Designing a Minibinder Against Arsenate Reductase

Our target is arsenate reductase, an enzyme that reduces arsenate to arsenite.

The target sequence, which may be one domain of the protein: MITIYQYPKCSTCQRAMTELKQLVSDFEVIDVKANPPKAQDLKHWMETSGYTIKNFFNTSGNSYRDLGLKDKIDHLSLDEAAELLATDGMLIKRPILIKDGNVLQVGYRKPYQDLNLS

The starting design, a minibinder of 69 residues: ELYERFPSVEEFRRYLINRGREIAEEYIEREGTILGESVFDDFQDSAPEIKDLKDLEETFRNNFEDLLQ

Structure prediction before any mutation:
Amino acid sequence: MITIYQYPKCSTCQRAMTELKQLVSDFEVIDVKANPPKAQDLKHWMETSGYTIKNFFNTSGNSYRDLGLKDKIDHLSLDEAAELLATDGMLIKRPILIKDGNVLQVGYRKPYQDLNLS
Amino acid sequence: ELYERFPSVEEFRRYLINRGREIAEEYIEREGTILGESVFDDFQDSAPEIKDLKDLEETFRNNFEDLLQ
Repeated sequence: MITIYQYPKCSTCQRAMTELKQLVSDFEVIDVKANPPKAQDLKHWMETSGYTIKNFFNTSGNSYRDLGLKDKIDHLSLDEAAELLATDGMLIKRPILIKDGNVLQVGYRKPYQDLNLS
Repeated sequence: ELYERFPSVEEFRRYLINRGREIAEEYIEREGTILGESVFDDFQDSAPEIKDLKDLEETFRNNFEDLLQ
């Protein structure tokens, strides 16, 4: 089961969605603002994905800047980061591509055609 | 500070968008990945909503620092 966490108004997400639709006939789409992932899922992803805690944060967003996270991000524990991201879905880096509950990619860094989607 | 060289938020925003496009294009040519396009699109999405010169510069630096390495 392929799941994409995204934000509909995000141009990067729109490009990622266009590619994913060409590669996979069925997948789940979740709006991170309307339905942010739970802290436990975020903690699992950050622990197992090989991405850094900072990679899970949307550094472009007003929330990131308004909270002063540039100066704090290197000092957040995993639990603190997961709770913060779960509280405000606009803090979450998007898109996030999930296969069978595990992260394939955080952000849109490489084309999805280069990933194992099957 | 770089923003001090500009008479308005609108002029600074336009400058940063153009500069961001240049950085992203150079990154894509050098590295051959779509990350540069994603970083630029994220900044371009957020920049119109930012009304403060200091905030605009901070957001630009946060997004583009990794591409300038």

The site on the target takes in K9, C10, S11, T12 and R15 near the start of the chain; K54, T59, S60, N62, Y64, R65 and K70 in the middle; and the loop residues K93, Y108, R109, K110 and P111. The binder faces it with helices 2 and 3.

Every structure and binding outcome here is computed, not measured. Each step edits the best design so far, the incumbent, and is judged against it.

Problem: Weaker or stronger: the binder with E58D, in helix 3?

Solution: Neither, by prediction. The glutamate rests against target R65, while the shorter aspartate forms a salt bridge with target K70. Elsewhere, binder S46, E49 and I50 gain contacts, and binder N63 loses its packing against target S60. These shifts seem to cancel, and the starting design remains the incumbent.

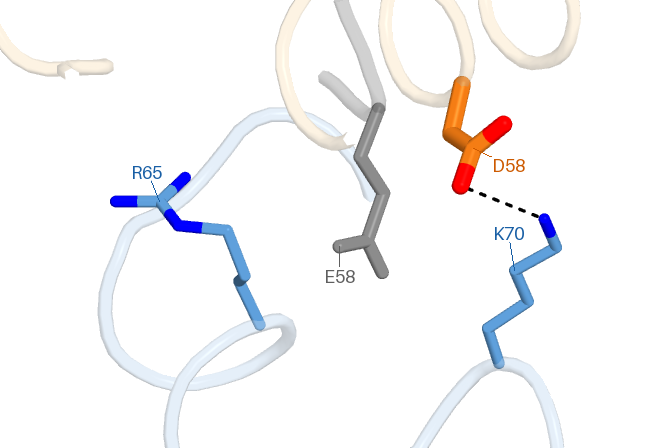
E58D with target R65 and K70, showing the old side chain in gray, the new one in orange and target residues in blue. Dashes in these pictures mark polar contacts in a single prediction; some don't hold up in repeat predictions, and the text doesn't count them.

Problem: Does E1Q, at the binder's N-terminus, disrupt association with the target?

Solution: No, predicted association is promoted. Neither glutamate nor glutamine keeps a steady contact with the target from this loop position. The edit removes a negative charge, but the contacts do not explain the gain. E1Q is carried forward.

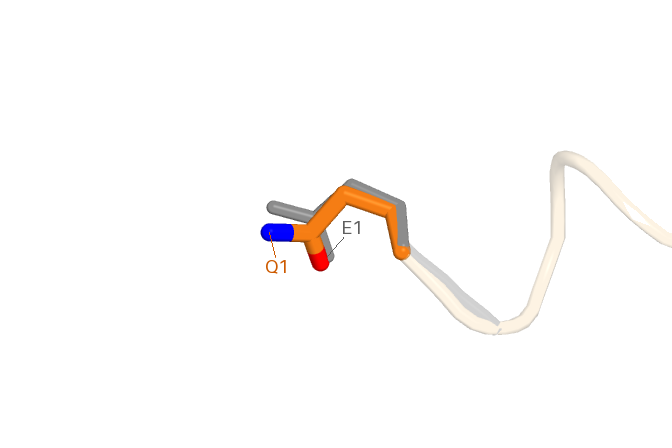
E1Q, with no target residue near enough to be drawn.

Problem: Does the binder bind better with S46Y, in helix 2?

Solution: No, it is predicted to bind far worse. The serine only grazes target S60, and with tyrosine the binder cannot be placed reliably on the target. Light contact need not mean spare room, and the ring is probably too large here. We keep the serine.

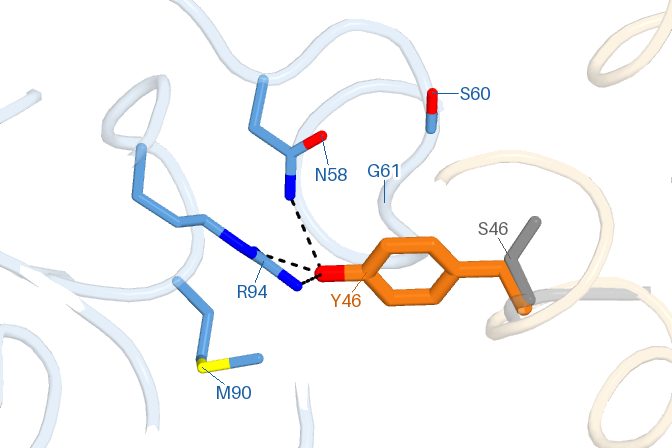
S46Y among target N58, S60, G61, M90 and R94.

Problem: Is binding weaker or stronger with N63F, in helix 3?

Solution: Far weaker, in the prediction. The asparagine lies against target S60 and hydrogen-bonds to its backbone. Phenylalanine adds bulk and cannot make that bond, and either could be why no dependable complex emerges. The incumbent stands.

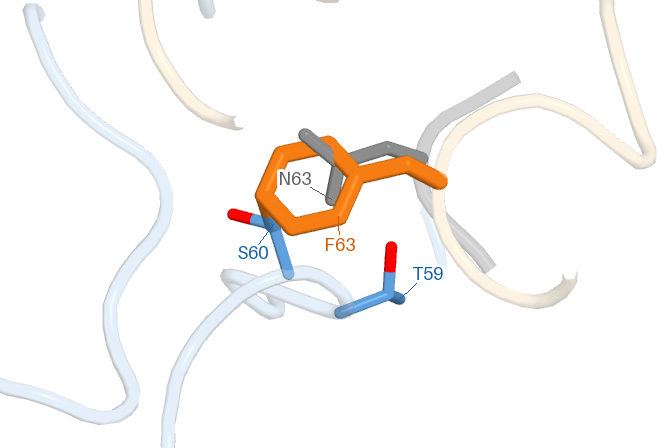
N63F beside target T59 and S60.

Problem: Does D42L, in helix 2, disrupt association?

Solution: Yes, modelled association is severely disrupted. The aspartate hydrogen-bonds to target T12 and forms a salt bridge with target K93. Leucine has a similar branched shape but can do neither, and the binder's placement becomes uncertain. The carboxylate appears to matter, and D42 stays.

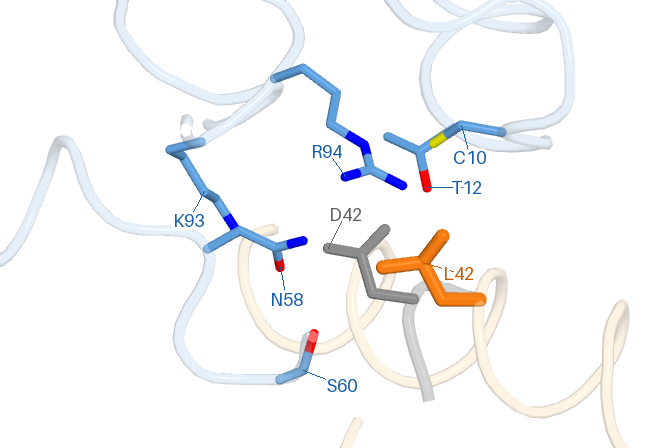
D42L with target residues including C10, T12, K93 and R94.

Problem: Does the binder bind better with D45M, one turn further along?

Solution: No, computed binding is far worse. The aspartate hydrogen-bonds to both the backbone and the side chain of target S11. Methionine is a poor substitute in such bonds, which may be why it yields no convincing bound arrangement. The edit is dropped.

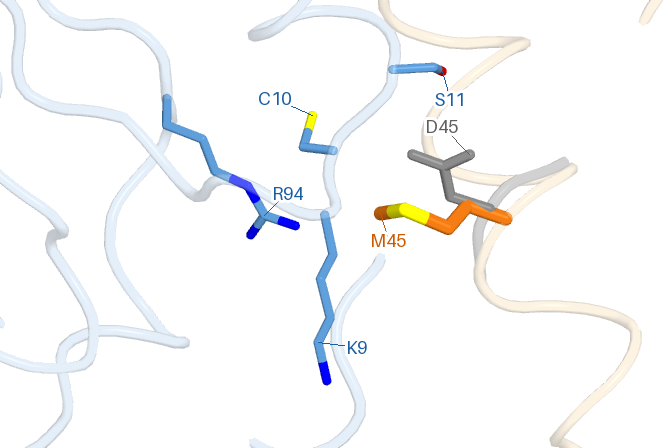
D45M near target K9, C10, S11 and R94.

Problem: Weaker or stronger: the binder with D41L, also in helix 2?

Solution: Stronger, by prediction. The aspartate touches target S11 and forms a salt bridge with target R15. Leucine gives up the bridge and packs against both residues. Arginine offers a hydrocarbon stretch as well as a charge, and covering it may be worth more here than an ion pair that competes with water. D41L joins E1Q in the incumbent.

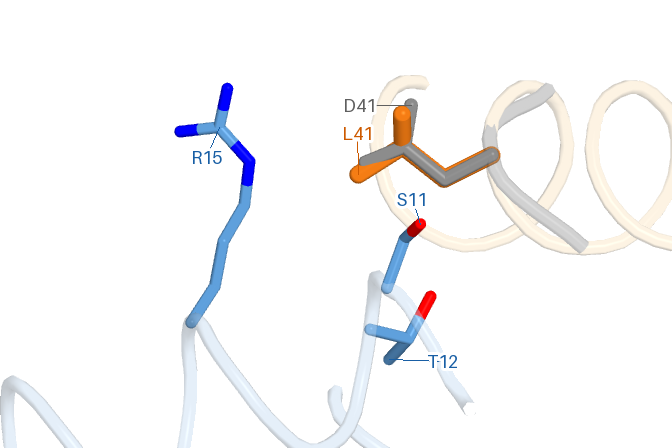
D41L beside target S11, T12 and R15.

Problem: Does I34W, earlier in that helix, disrupt association?

Solution: Yes, predicted association suffers greatly. Like isoleucine, tryptophan lies against target Y108, R109, K110 and P111, and its backbone even gains a hydrogen bond to that of R109. Farther off, however, binder S46 and I50 lose their packing against target S60 and R65, respectively. Perhaps the large ring shifts how the helix sits. I34 is retained.

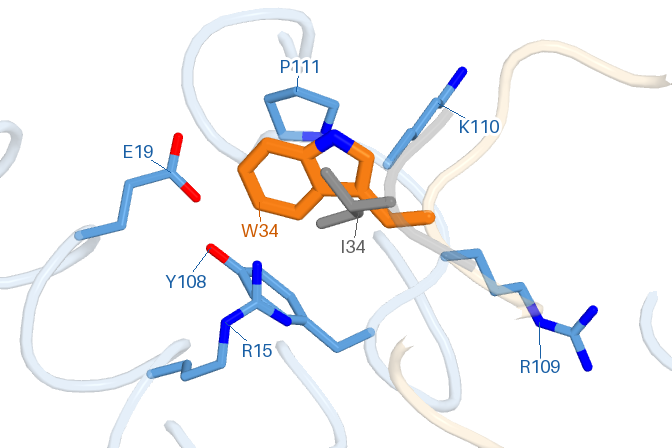
I34W with target R15, E19 and Y108 through P111.

Problem: Is the target bound better with E49K, in helix 2?

Solution: No, far worse in the model. Glutamate only brushes target N62, whereas lysine packs against it, but binder E65 loses its salt bridge to target K54. Reversing the charge may be costly at a site rich in lysine and arginine, though the contacts hardly account for so large a drop. We keep E49.

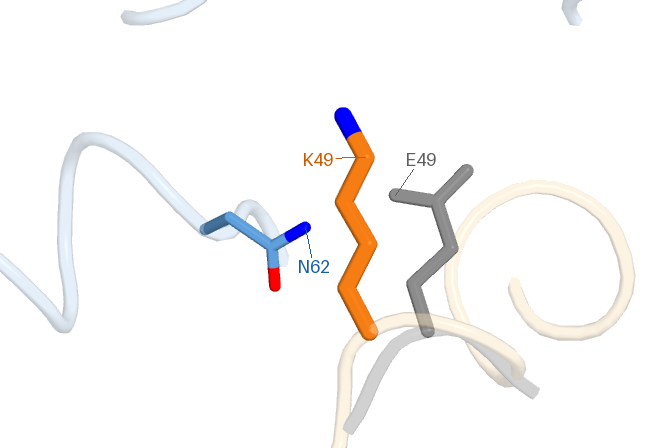
E49K next to target N62.

Problem: Weaker or stronger: the binder with N63T, back in helix 3?

Solution: Stronger, as computed. Threonine loses the asparagine's hydrogen bond to target S60 but still rests against it. Binder S46 trades packing on S60 for a hydrogen bond to its backbone, binder N62 gains packing and a backbone hydrogen bond with target T59, and binder I50 leaves target R65. Recalling phenylalanine here, we can infer that a compact side chain lets the neighbours settle. N63T is carried forward.

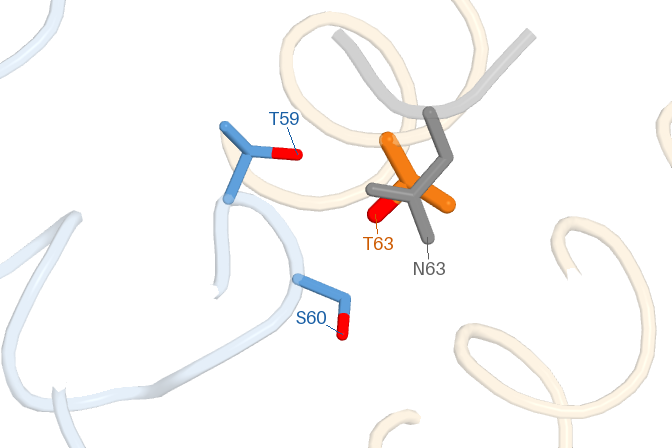
N63T beside target T59 and S60.

Problem: Does L41F, in helix 2, disrupt association?

Solution: No, predicted association is essentially unaffected. In the incumbent, leucine packs against target R15. Phenylalanine reaches target S11 as well, and binder I34 gains a backbone hydrogen bond with target R109. Either hydrophobic side chain seems to serve, so leucine stays.

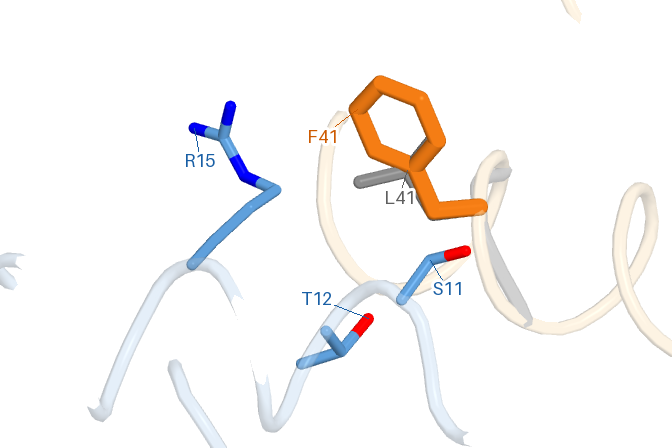
L41F with target S11, T12 and R15.

Problem: Does the binder bind better with L35E, in the same helix?

Solution: No, modelled binding is about the same. Glutamate keeps leucine's packing against target R109 and adds a salt bridge to it, while binder I34 again bonds to the R109 backbone. The cost of taking water away from the charges may offset their attraction. The incumbent is unchanged.

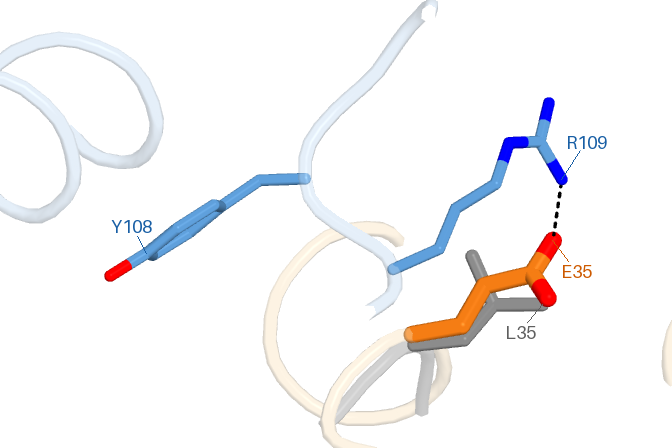
L35E beside target Y108 and R109.

Problem: Is binding weaker or stronger with T59Y, in the binder's helix 3?

Solution: Far weaker, by prediction. The threonine sits against target S60 and hydrogen-bonds to target R65. With tyrosine, no trustworthy placement is found. Both carry a hydroxyl, but tyrosine holds it beyond a ring that probably does not fit. Binder T59 stays.

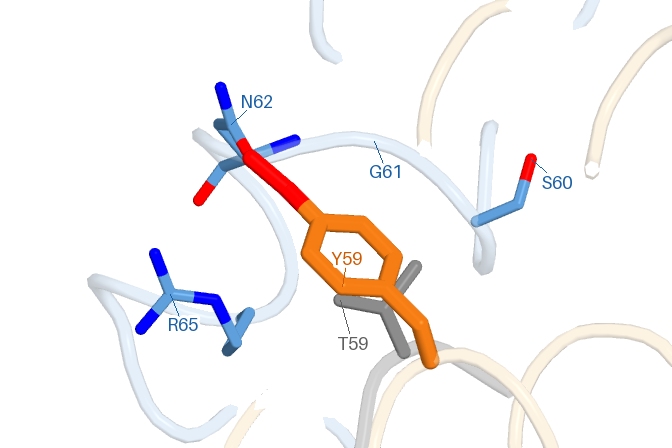
T59Y among target S60, G61, N62 and R65.

Problem: Does E65L, late in helix 3, disrupt association?

Solution: No, computed association hardly changes. Glutamate forms salt bridges with target K54 and K70, while leucine merely skims K54. Bridges to flexible surface lysines often contribute little, which may be the case here. The edit is not adopted.

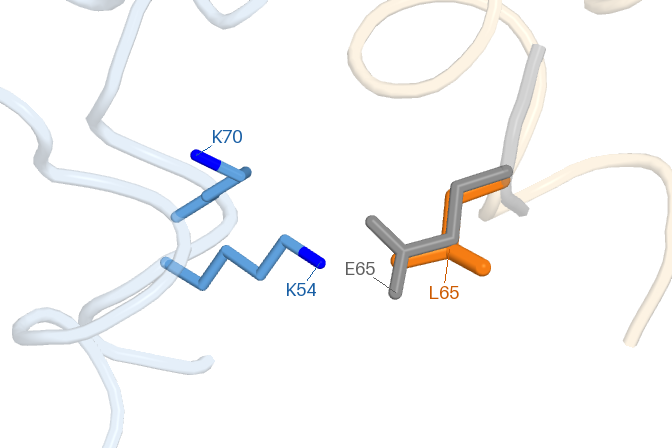
E65L with target K54 and K70.

Problem: Does the binder bind better with I34L, in helix 2?

Solution: No, about the same in the prediction. Leucine covers the same target stretch as isoleucine, Y108 through P111, and adds the backbone hydrogen bond with R109. Tryptophan makes that bond too, so size more likely separates their outcomes. We keep isoleucine.

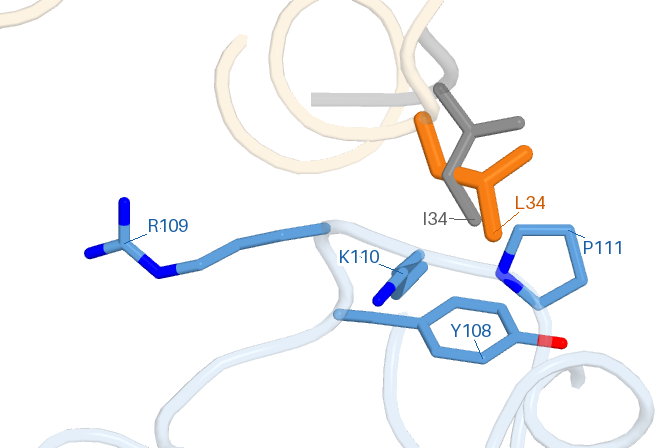
I34L against target Y108, R109, K110 and P111.

Problem: Weaker or stronger: the binder with D45H, in helix 2?

Solution: Far weaker, as modelled. The aspartate nestles against target S11, bonding to its backbone and hydroxyl, and histidine leaves the binding geometry unresolved. Since both methionine and this polar ring fare badly, the position seems to need a short, negatively charged acceptor. D45 remains.

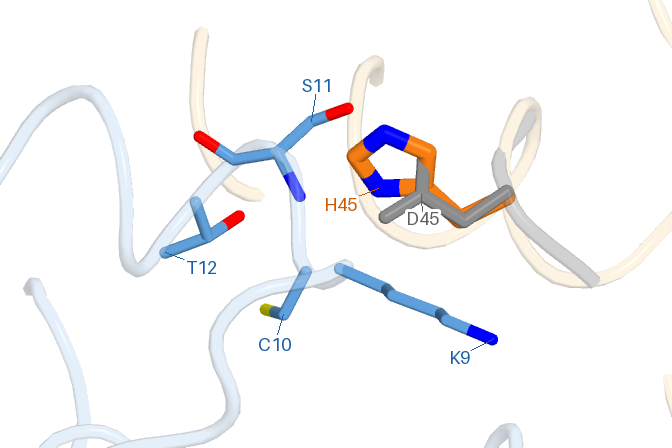
D45H laid onto the earlier design's pose, with target K9, C10, S11 and T12.

Problem: Does S38F, in the same helix, disrupt association?

Solution: Yes, predicted association is badly disrupted. The serine's backbone hydrogen-bonds to target T12, while its side chain tucks against target Y108 and bonds to that residue's backbone. Phenylalanine gives no reliable complex, plausibly because it removes the hydroxyl and crowds a close approach. The serine stays.

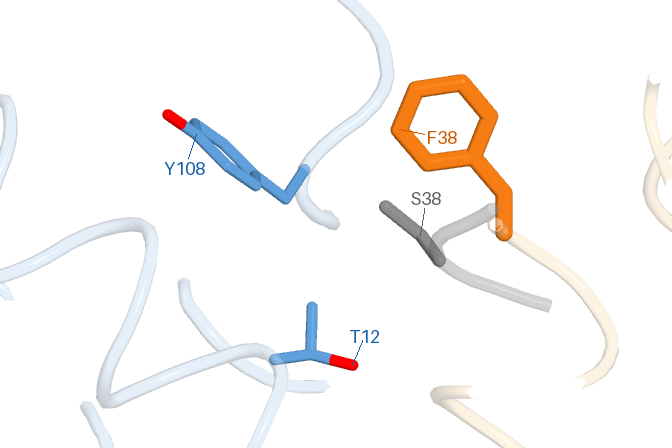
S38F with target T12 and Y108.

Problem: Is the target bound better with L35Y, in helix 2?

Solution: No, expected binding is about the same. Tyrosine leans on target R109 as leucine does, and binder T63 exchanges packing against target S60 for a hydrogen bond. Position 35 appears tolerant of varied chemistry, and the incumbent stands.

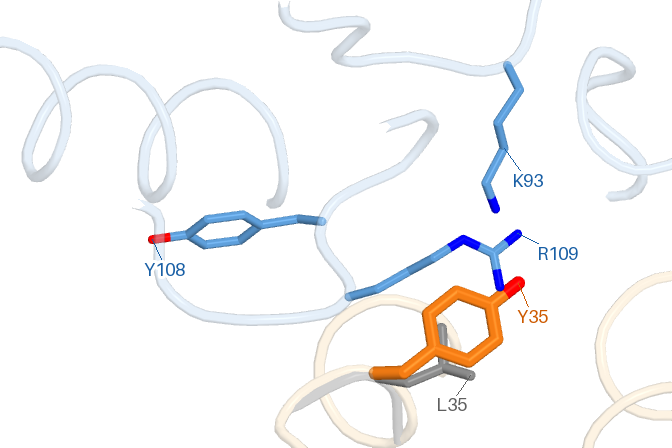
L35Y near target K93, Y108 and R109.

Problem: Weaker or stronger: the binder with E37Y, two residues along?

Solution: Neither, by prediction. Glutamate's salt bridge with target R15 gives way to tyrosine packing against the same residue. Aromatic rings often pair well with arginine, so one interaction may simply replace the other. E37 is kept.

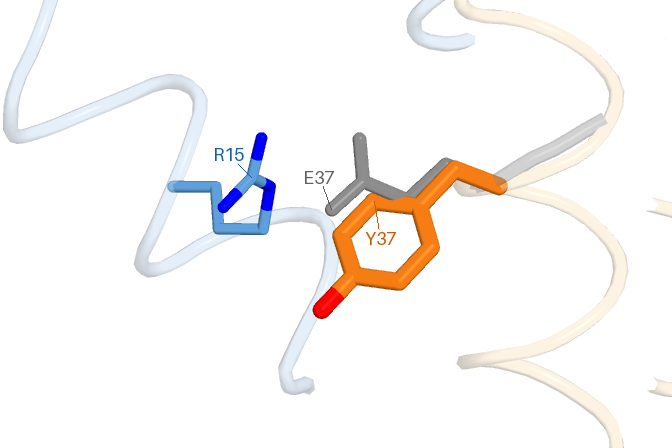
E37Y beside target R15.

The best design in this series is therefore E1Q+D41L+N63T. It is predicted to bind far better than the start, and its interface is modelled with confidence.

Its sequence: QLYERFPSVEEFRRYLINRGREIAEEYIEREGTILGESVFLDFQDSAPEIKDLKDLEETFRNTFEDLLQ

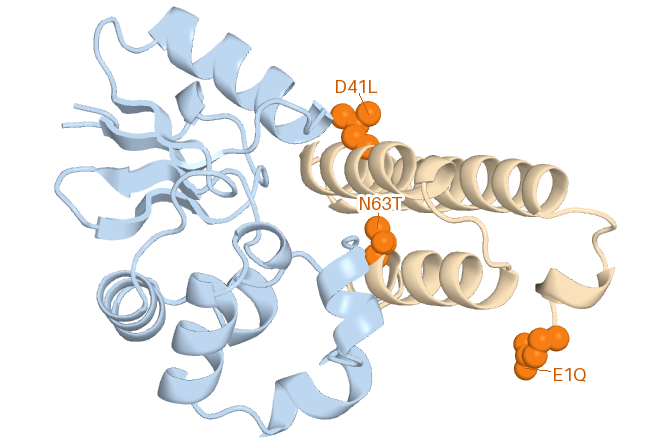
The whole final complex, with the target in pale blue, the binder in pale orange and the side chains changed by E1Q+D41L+N63T as orange spheres.

What, then, does this target want from a binder? The predictions favor short polar side chains at the heart of the interface. On helix 2, binder S38 bonds to target T12 and Y108, binder D42 to target T12 and K93, and binder D45 to target S11. Around target S60, they favor small hydroxyl-bearing residues: serine at binder position 46 and threonine at 59 and 63.

Beside this polar centre, they favor hydrophobic packing, with isoleucine or leucine at binder position 34 against the target's Y108 to P111 loop, and leucine or phenylalanine at 41 against target R15. Binder positions 35, 37 and 65 are more forgiving, as adding or removing salt bridges there changes predicted binding little. Glutamine is preferred to glutamate at position 1, for no reason visible in the contacts.

The edits to avoid, according to the predictions, are aromatic rings at binder positions 38, 46, 59 and 63, tryptophan at 34, lysine at 49, and the loss of the aspartate at either 42 or 45.